# Side-chain changes in a minibinder against a TetR/AcrR regulator

The target was a TetR/AcrR family transcriptional regulator from Enterobacterales. Its site was an almost entirely helical surface, with leucines and alanines set among charged side chains.

Target sequence: MKRERVVLREGAVGLSIDAVAKEAGVSKATVMYDHKSKQDLLSDLISRLMSVEEERVQQAIAESNNTPHPALYGRIISASNALSHTERAVVLAVSASLANDTNIRDTMRSCTNKDLDEIKRGPKPDAAVLVYLALSGIYCQEFFDFYKWSPGERDKIIEGIRCLYESYPDKSE

Starting minibinder, 78 residues: NLYMDKAIVQLHMLATQAFIEILEEKNPDGDDPDIRKAIRELKELKDELQELKDSDDIDMEEVFETFDDALIIFLEFL

This is the structural model for those sequences.
């Protein structure tokens, strides 16, 4: 059987069987053949997505050193980039396939706790947590296709979230 | 319970629909017969998920198996 593969390309986040094969140093056919189940392949794809997203966030944090709260401002900047259709499809597929897999849920809880702990160590921790949750809300609307932004609306919302942090009363210290 | 099971099936249908949309973007003119066949099969699998969701007693293992077929079809094009 001939296999014809369509390679999907997305800028900073390229999630594909091609990307998995390249990282492992093997052919695409070998990646598909060596996985014992579709869950193994999905797990590799989501690990790739998480790693690429973490690199994007860390780069944005490193570029945010002149802001009041680099860990937070880096996440605000990173959120200005919506997920590609391919990334969204993979996130949905993993969520659907792993609905009963507590190991993935525990991993995501651990990552969330780590993020929030970092955010709380910066200035105005209560405001920072609200911003973090607001960014998560934008992603939620987009993952489940609950709302379609008009042109420029998403950018205005991200800017509004940044302004809310900046204007939040400084009550700590 | 049945309401949570229906929500889980809805998530699987949403994922299957996302696969269809990606393949439609890859074949906007409809010229690729392999992509056309894949879209047709994914739509049939989504219909099967809808039928399972509409049941009074949802066979969740069949939901997961039906989605496995959709995933395998989609991964050929990822």

Every structure and binding outcome here was predicted, and none was measured. At the start, binder helix 1 lay along the target from His85 to Ala96 and touched its Phe144, while helix 3 reached target Lys38, Leu42 and Leu45.

## Round 1: L75R

With L75R adopted, the binder was predicted to bind more loosely. Binder Leu75, on helix 3, had rested against target Leu45. A charge probably suited that nonpolar partner poorly, although the variant could not be placed reliably.

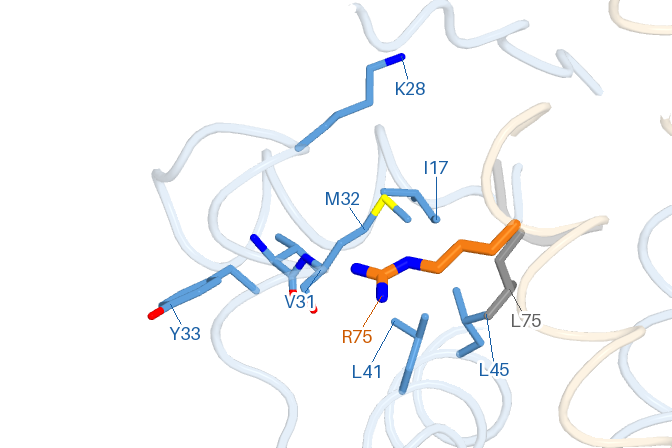
L75R laid onto the earlier pose, with the old side chain gray, the new one orange and target residues, including Leu41 and Leu45, blue. Here and below, any dashes link polar atoms that lie close in one sampled model; the text goes by what most predictions agree on, which may be fewer bonds.

## Round 2: L14E

Carrying L14E, the binder fell below the running best in predicted binding. Leu14 of helix 1 had met target Leu92 and Phe144. No dependable pose emerged, but burying a carboxylate between those hydrophobic side chains would likely be costly.

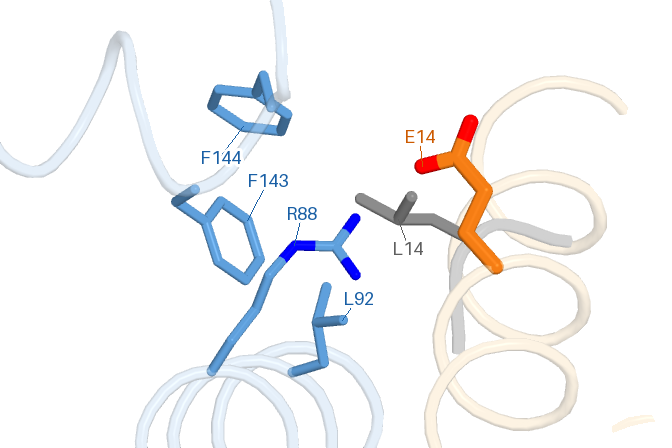
L14E beside target Arg88, Leu92, Phe143 and Phe144.

## Round 3: A15S

Introducing A15S impaired modelled binding. Binder Ala15, on helix 1, had touched target Leu92, and serine left the pose uncertain. Serine adds little bulk, so the likelier trouble was a hydroxyl in nonpolar surroundings.

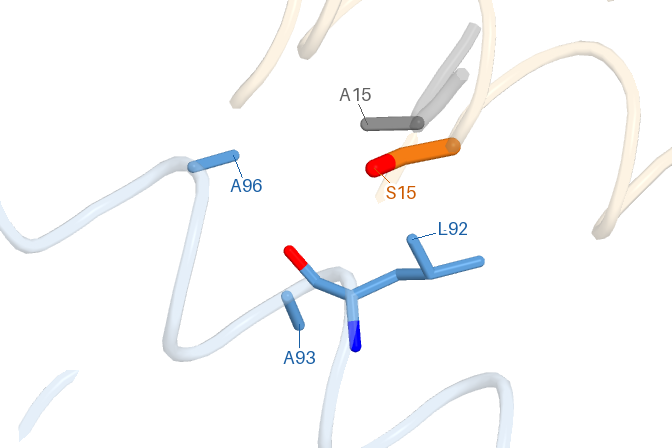
A15S with target Leu92, Ala93 and Ala96.

## Round 4: K26R/L71Q

The K26R/L71Q variant showed reduced predicted binding and no trustworthy pose. Lys26 on helix 1 had lacked a stable partner, whereas Leu71 on helix 3 had lain against target Lys38 and Leu42. That made the polar glutamine the natural suspect, though neither change was tested alone.

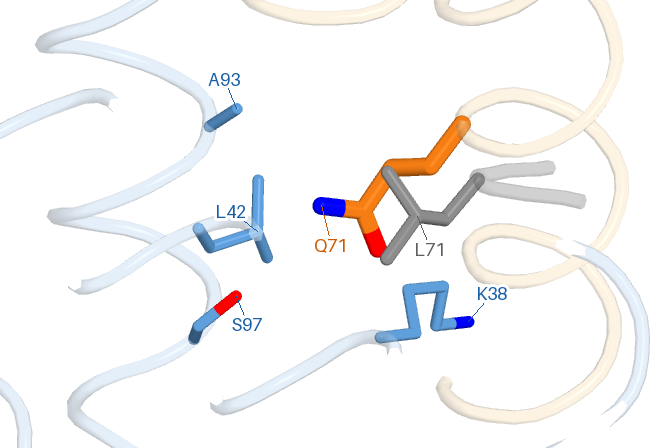
L71Q near target Lys38, Leu42, Ala93 and Ser97.

## Round 5: I72L/E76F

Once I72L/E76F was in place, the binder was predicted to bind far more tightly, and it became the running best. On helix 3, Ile72 had made no lasting contact and Glu76 had only grazed the target. In a shifted pose, Leu72 met target Ile17, Met32 and Lys38, while Phe76 met target Lys28 and Met32. The added nonpolar contact plausibly helped, but the credit belonged to the pair.

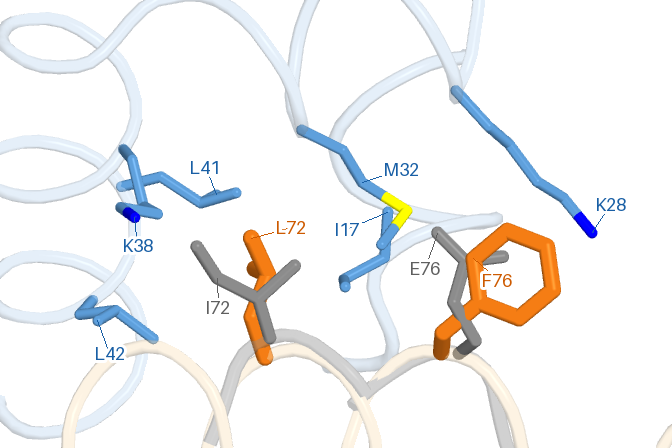
I72L/E76F near target Ile17, Lys28, Met32 and Lys38, with the old binder laid onto the new pose.

## Round 6: E25L/L78E

With E25L/L78E, computed binding was weaker than in the running best. On helix 1, Leu25 still touched target His85 but could not keep the glutamate's hydrogen bond. At the binder's tail, Leu78 had contacted target Val13, whereas Glu78 merely brushed target Thr86. The pose moved and binder Leu72 left target Met32, so several losses could have contributed.

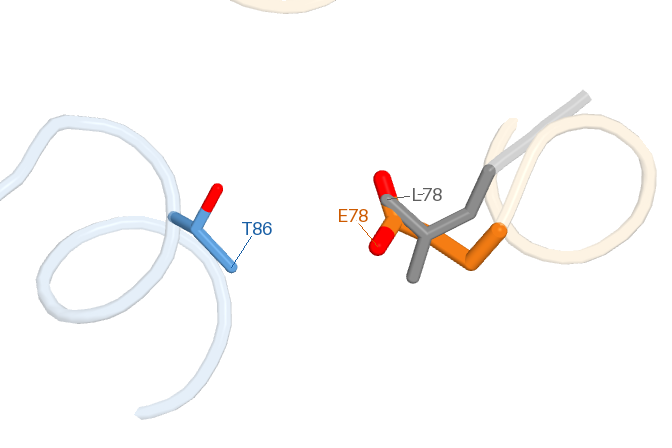
L78E beside target Thr86, with the old binder laid onto the new pose.

## Round 7: F64S

F64S severely impaired predicted binding. The helix 3 ring had covered target Ala99 and Asn100, and the small, polar serine found no regular partner. Binder Phe76 also lost target Lys28. Gains elsewhere, including a salt bridge from binder Asp34 to target Arg9, apparently did not compensate.

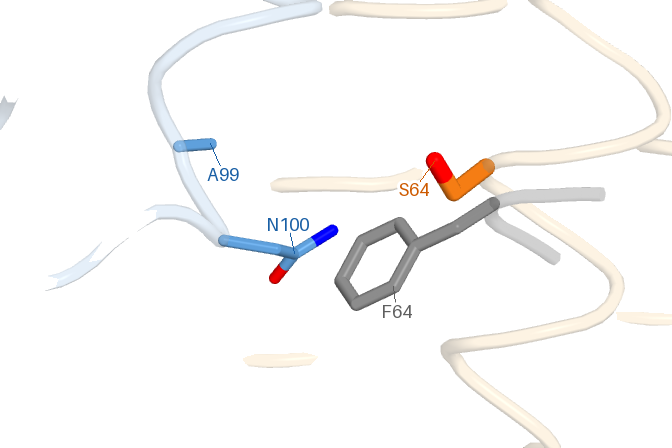
F64S with target Ala99 and Asn100.

## Round 8: E25L/F74M

The E25L/F74M variant showed reduced binding in the model. Leu25 again gave up the hydrogen bond to target His85, and Met74 on helix 3 lost the ring's contact with target Ala89. The binder shifted, engaging target Arg9 while its Leu72 and Phe76 each lost a partner. Either change could have been responsible.

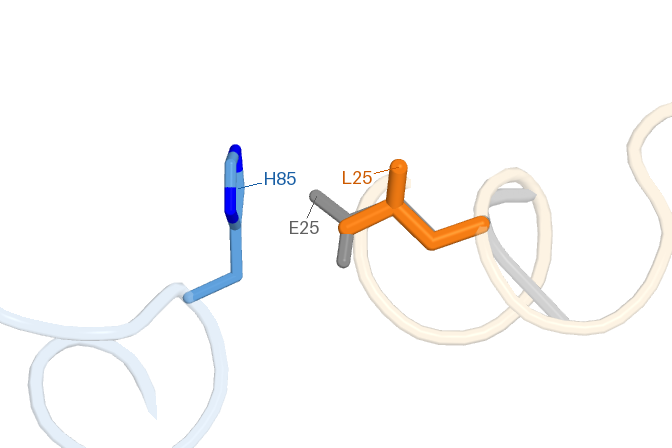
E25L beside target His85, with the old binder laid onto the new pose.

## Round 9: I22V

With I22V, the binder was expected to bind more tightly, and this change joined I72L/E76F in the running best. Ile22 on helix 1 had touched target His85 and Thr86, while valine kept only His85. The shorter side chain may have fitted more easily, but the contacts alone did not explain the gain.

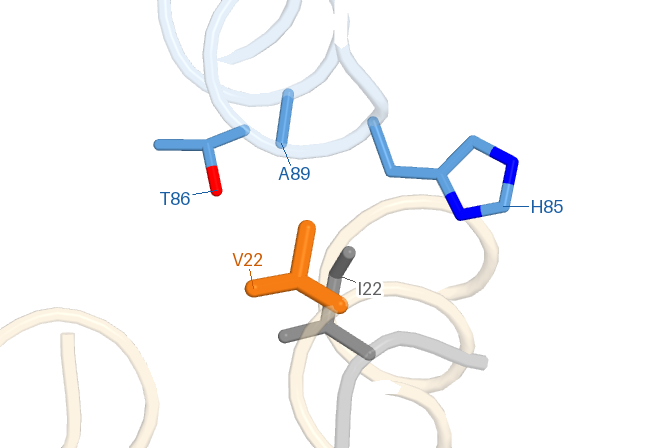
I22V near target His85, Thr86 and Ala89.

## Round 10: E21T/L71W

Carrying E21T/L71W, the binder was about level with the running best in predicted binding, and the pair was not kept. On helix 1, Thr21 settled against target His85, which Glu21 had only skimmed. Trp71 retained target Leu42 and exchanged Ile46 for Ala93 and Val94. Binder Phe67 gained target Ala93 as binder Phe74 lost target Ala89, suggesting that a larger hydrophobic residue could be accommodated by trading contacts.

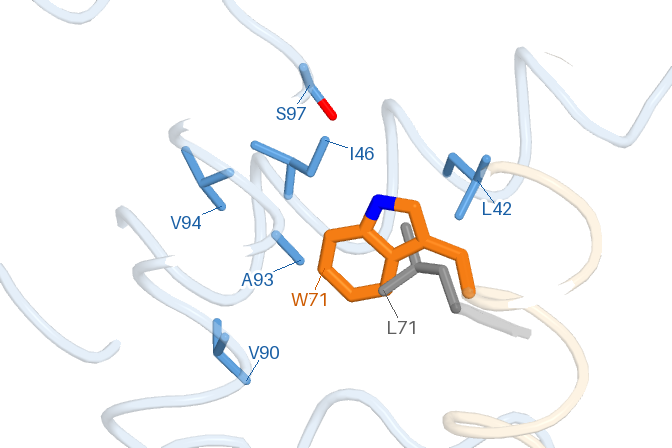
L71W among target Leu42, Ile46, Ala93 and Val94.

## Round 11: F67R

When introduced, F67R impaired computed binding. Phe67 of helix 3 had leaned on target Ala96; arginine instead hydrogen-bonded to that residue's backbone and to target Asn100. Binder His12 lost its own bond to the Ala96 backbone, and binder Leu71 and Leu78 lost nonpolar contacts. The new bonds seemingly did not repay these losses.

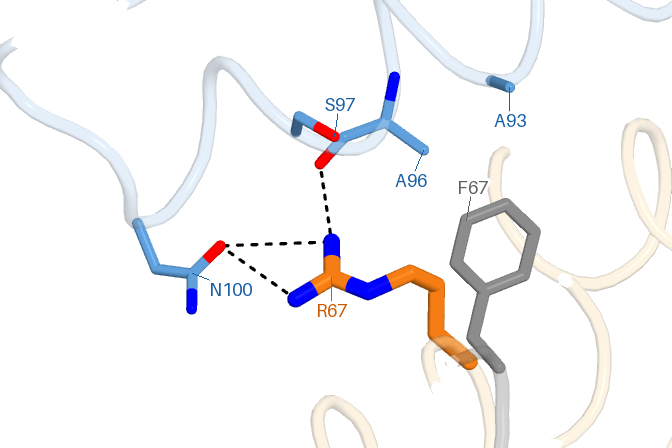
F67R with target Ala93, Ala96, Ser97 and Asn100.

## Round 12: F77M

The F77M variant showed essentially unchanged predicted binding and was not carried forward. Neither side chain at this end of helix 3 engaged the target consistently, which probably explained the tolerance. A new contact between binder Asp68 and target Lys38 brought no evident benefit.

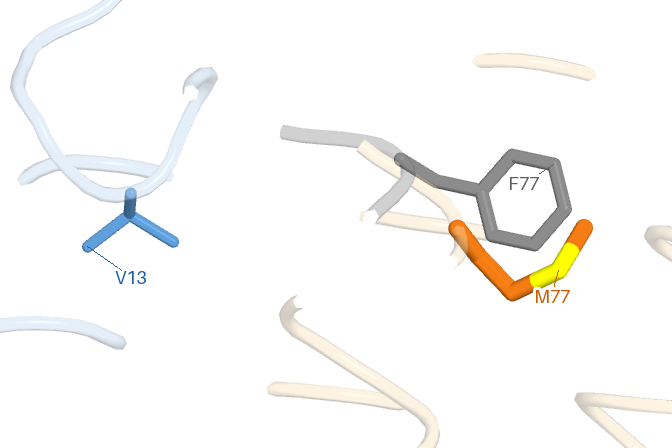
F77M near target Val13.

## Round 13: A15W/L72Y

With A15W/L72Y in place, the binder was predicted to bind far more loosely and could not be positioned with confidence. Ala15 had faced target Leu92, and Leu72 had nestled among target Met32, Lys38 and Leu42. Either aromatic replacement might have crowded its site.

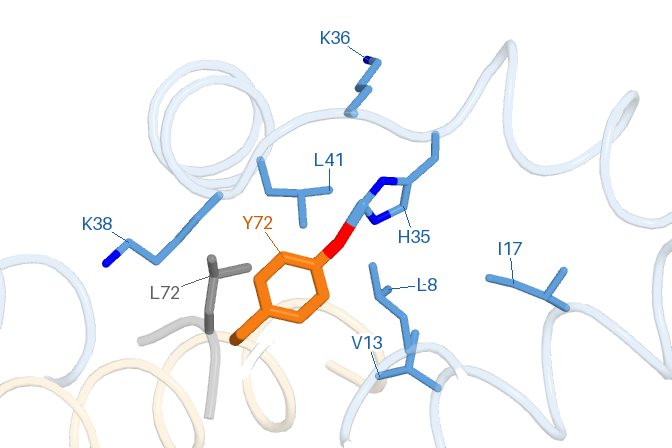
L72Y near target Ile17, His35, Lys38 and Leu41.

## Round 14: A15V

Carrying A15V, the binder trailed the running best in modelled binding. Valine kept the contact with target Leu92, but the pose shifted and binder Leu11 came away from target Ser95 and Ala96. The branched side chain may have kept helix 1 from lying as close.

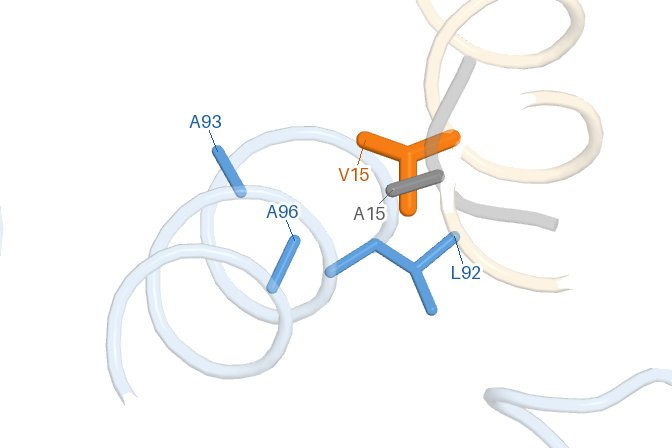
A15V with target Leu92, Ala93 and Ala96.

## Round 15: A15I/F64N

A15I/F64N had little effect on predicted binding, so the running best stood. Ile15 still met target Leu92, while Asn64 lost the ring's hold on target Ala99 and Asn100. Binder Leu11 again left target Ser95 and Ala96, and binder His12 lost its hydrogen bond. In the shifted pose, however, binder Phe74, Leu75 and Leu78 gained target Val90, Leu41 and Leu45, respectively. That repacking may have offset the losses expected from A15V and F64S.

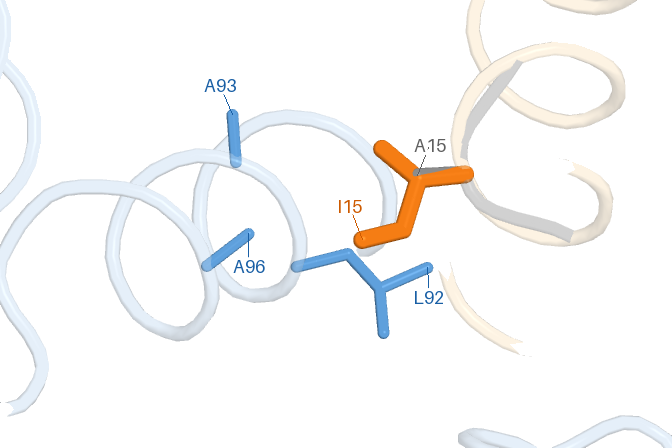
A15I near target Leu92, Ala93 and Ala96, with the old binder laid onto the new pose.

## Round 16: I8T/F76E

The I8T/F76E variant showed improved predicted binding and became the running best. Position 8 on helix 1 only grazed target Ala99, before and after. The restored Glu76 kept target Ile17 but gave up Lys28 and Met32. These contacts did not account for the gain, though they suggested that Phe76 was dispensable and Leu72 may have mattered more in round 5.

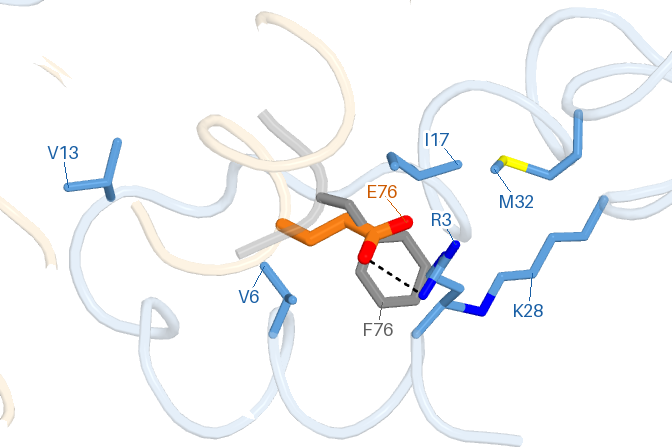
F76E near target Ile17, Lys28 and Met32.

## Round 17: E65D/F74Y

Once E65D/F74Y was introduced, the binder was predicted to bind more loosely. On helix 3, the shorter Asp65 lost the glutamate's contact with target His35. Tyr74 only skimmed target Thr86 and Ala89, whereas phenylalanine had rested on Ala89. The pose shifted and binder Glu25 lost its hydrogen bond to target His85. Shorter reach, the added hydroxyl or both could have been the cause.

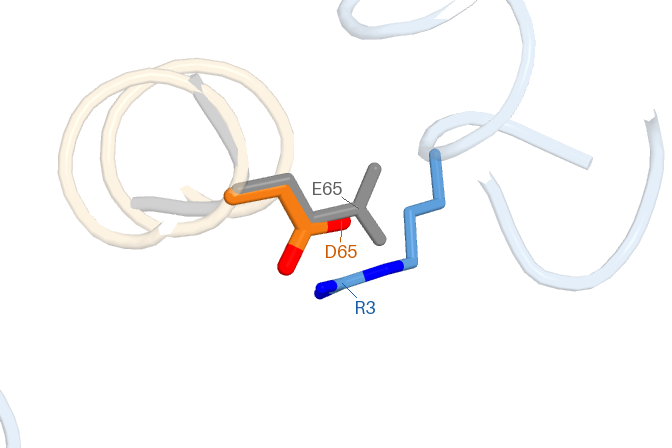
E65D with target Arg3, the old binder laid onto the new pose.

## What this target wants from a binder

The best design came from round 16. It differed from the start by I8T/I22V/I72L and had far better predicted binding, with a confidently modelled interface.

Final sequence: NLYMDKATVQLHMLATQAFIEVLEEKNPDGDDPDIRKAIRELKELKDELQELKDSDDIDMEEVFETFDDALLIFLEFL

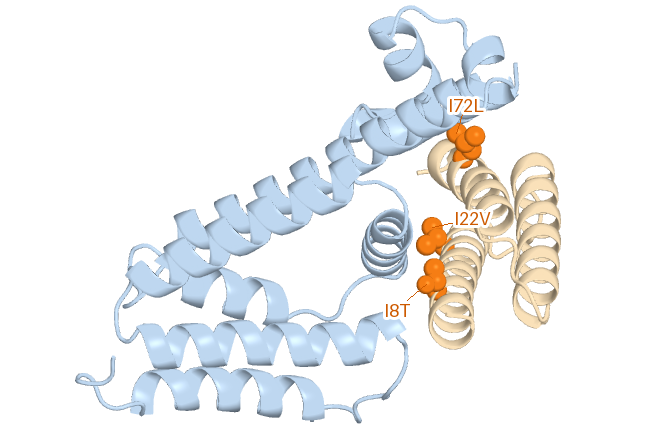
The final complex, with the target pale blue, the binder pale orange and side chains that differ from the start as orange spheres.

The predictions favored two largely hydrophobic helical faces. On helix 1, Leu11 and Leu14 shared target Phe144, while Ala15, Ala18 and Phe19 lined target Ala89, Leu92 and Ala93. Nothing tried bettered alanine at binder position 15, and valine was preferred to isoleucine at 22. On helix 3, the favored set was Phe64, Phe67 and Phe74 against target Ala99, Ala96 and Ala89, with Leu71, Leu72 and Leu75 covering the target's Met32, Leu42, Leu45 and Ile46.

Polar contacts completed the modelled interface. Binder His12 hydrogen-bonded to the target's Ala96 backbone, and binder Glu25 to target His85. Binder Glu21, Asp32, Asp34 and Asp69 formed salt bridges with the target's basic residues.

The predictions argued against charge at binder positions 14, 67 and 75, serine at 15 or 64, and valine at 15. Paired changes cautioned, less firmly, against replacing Glu25 or Phe74, making position 71 polar, or putting large aromatics at 15 and 72.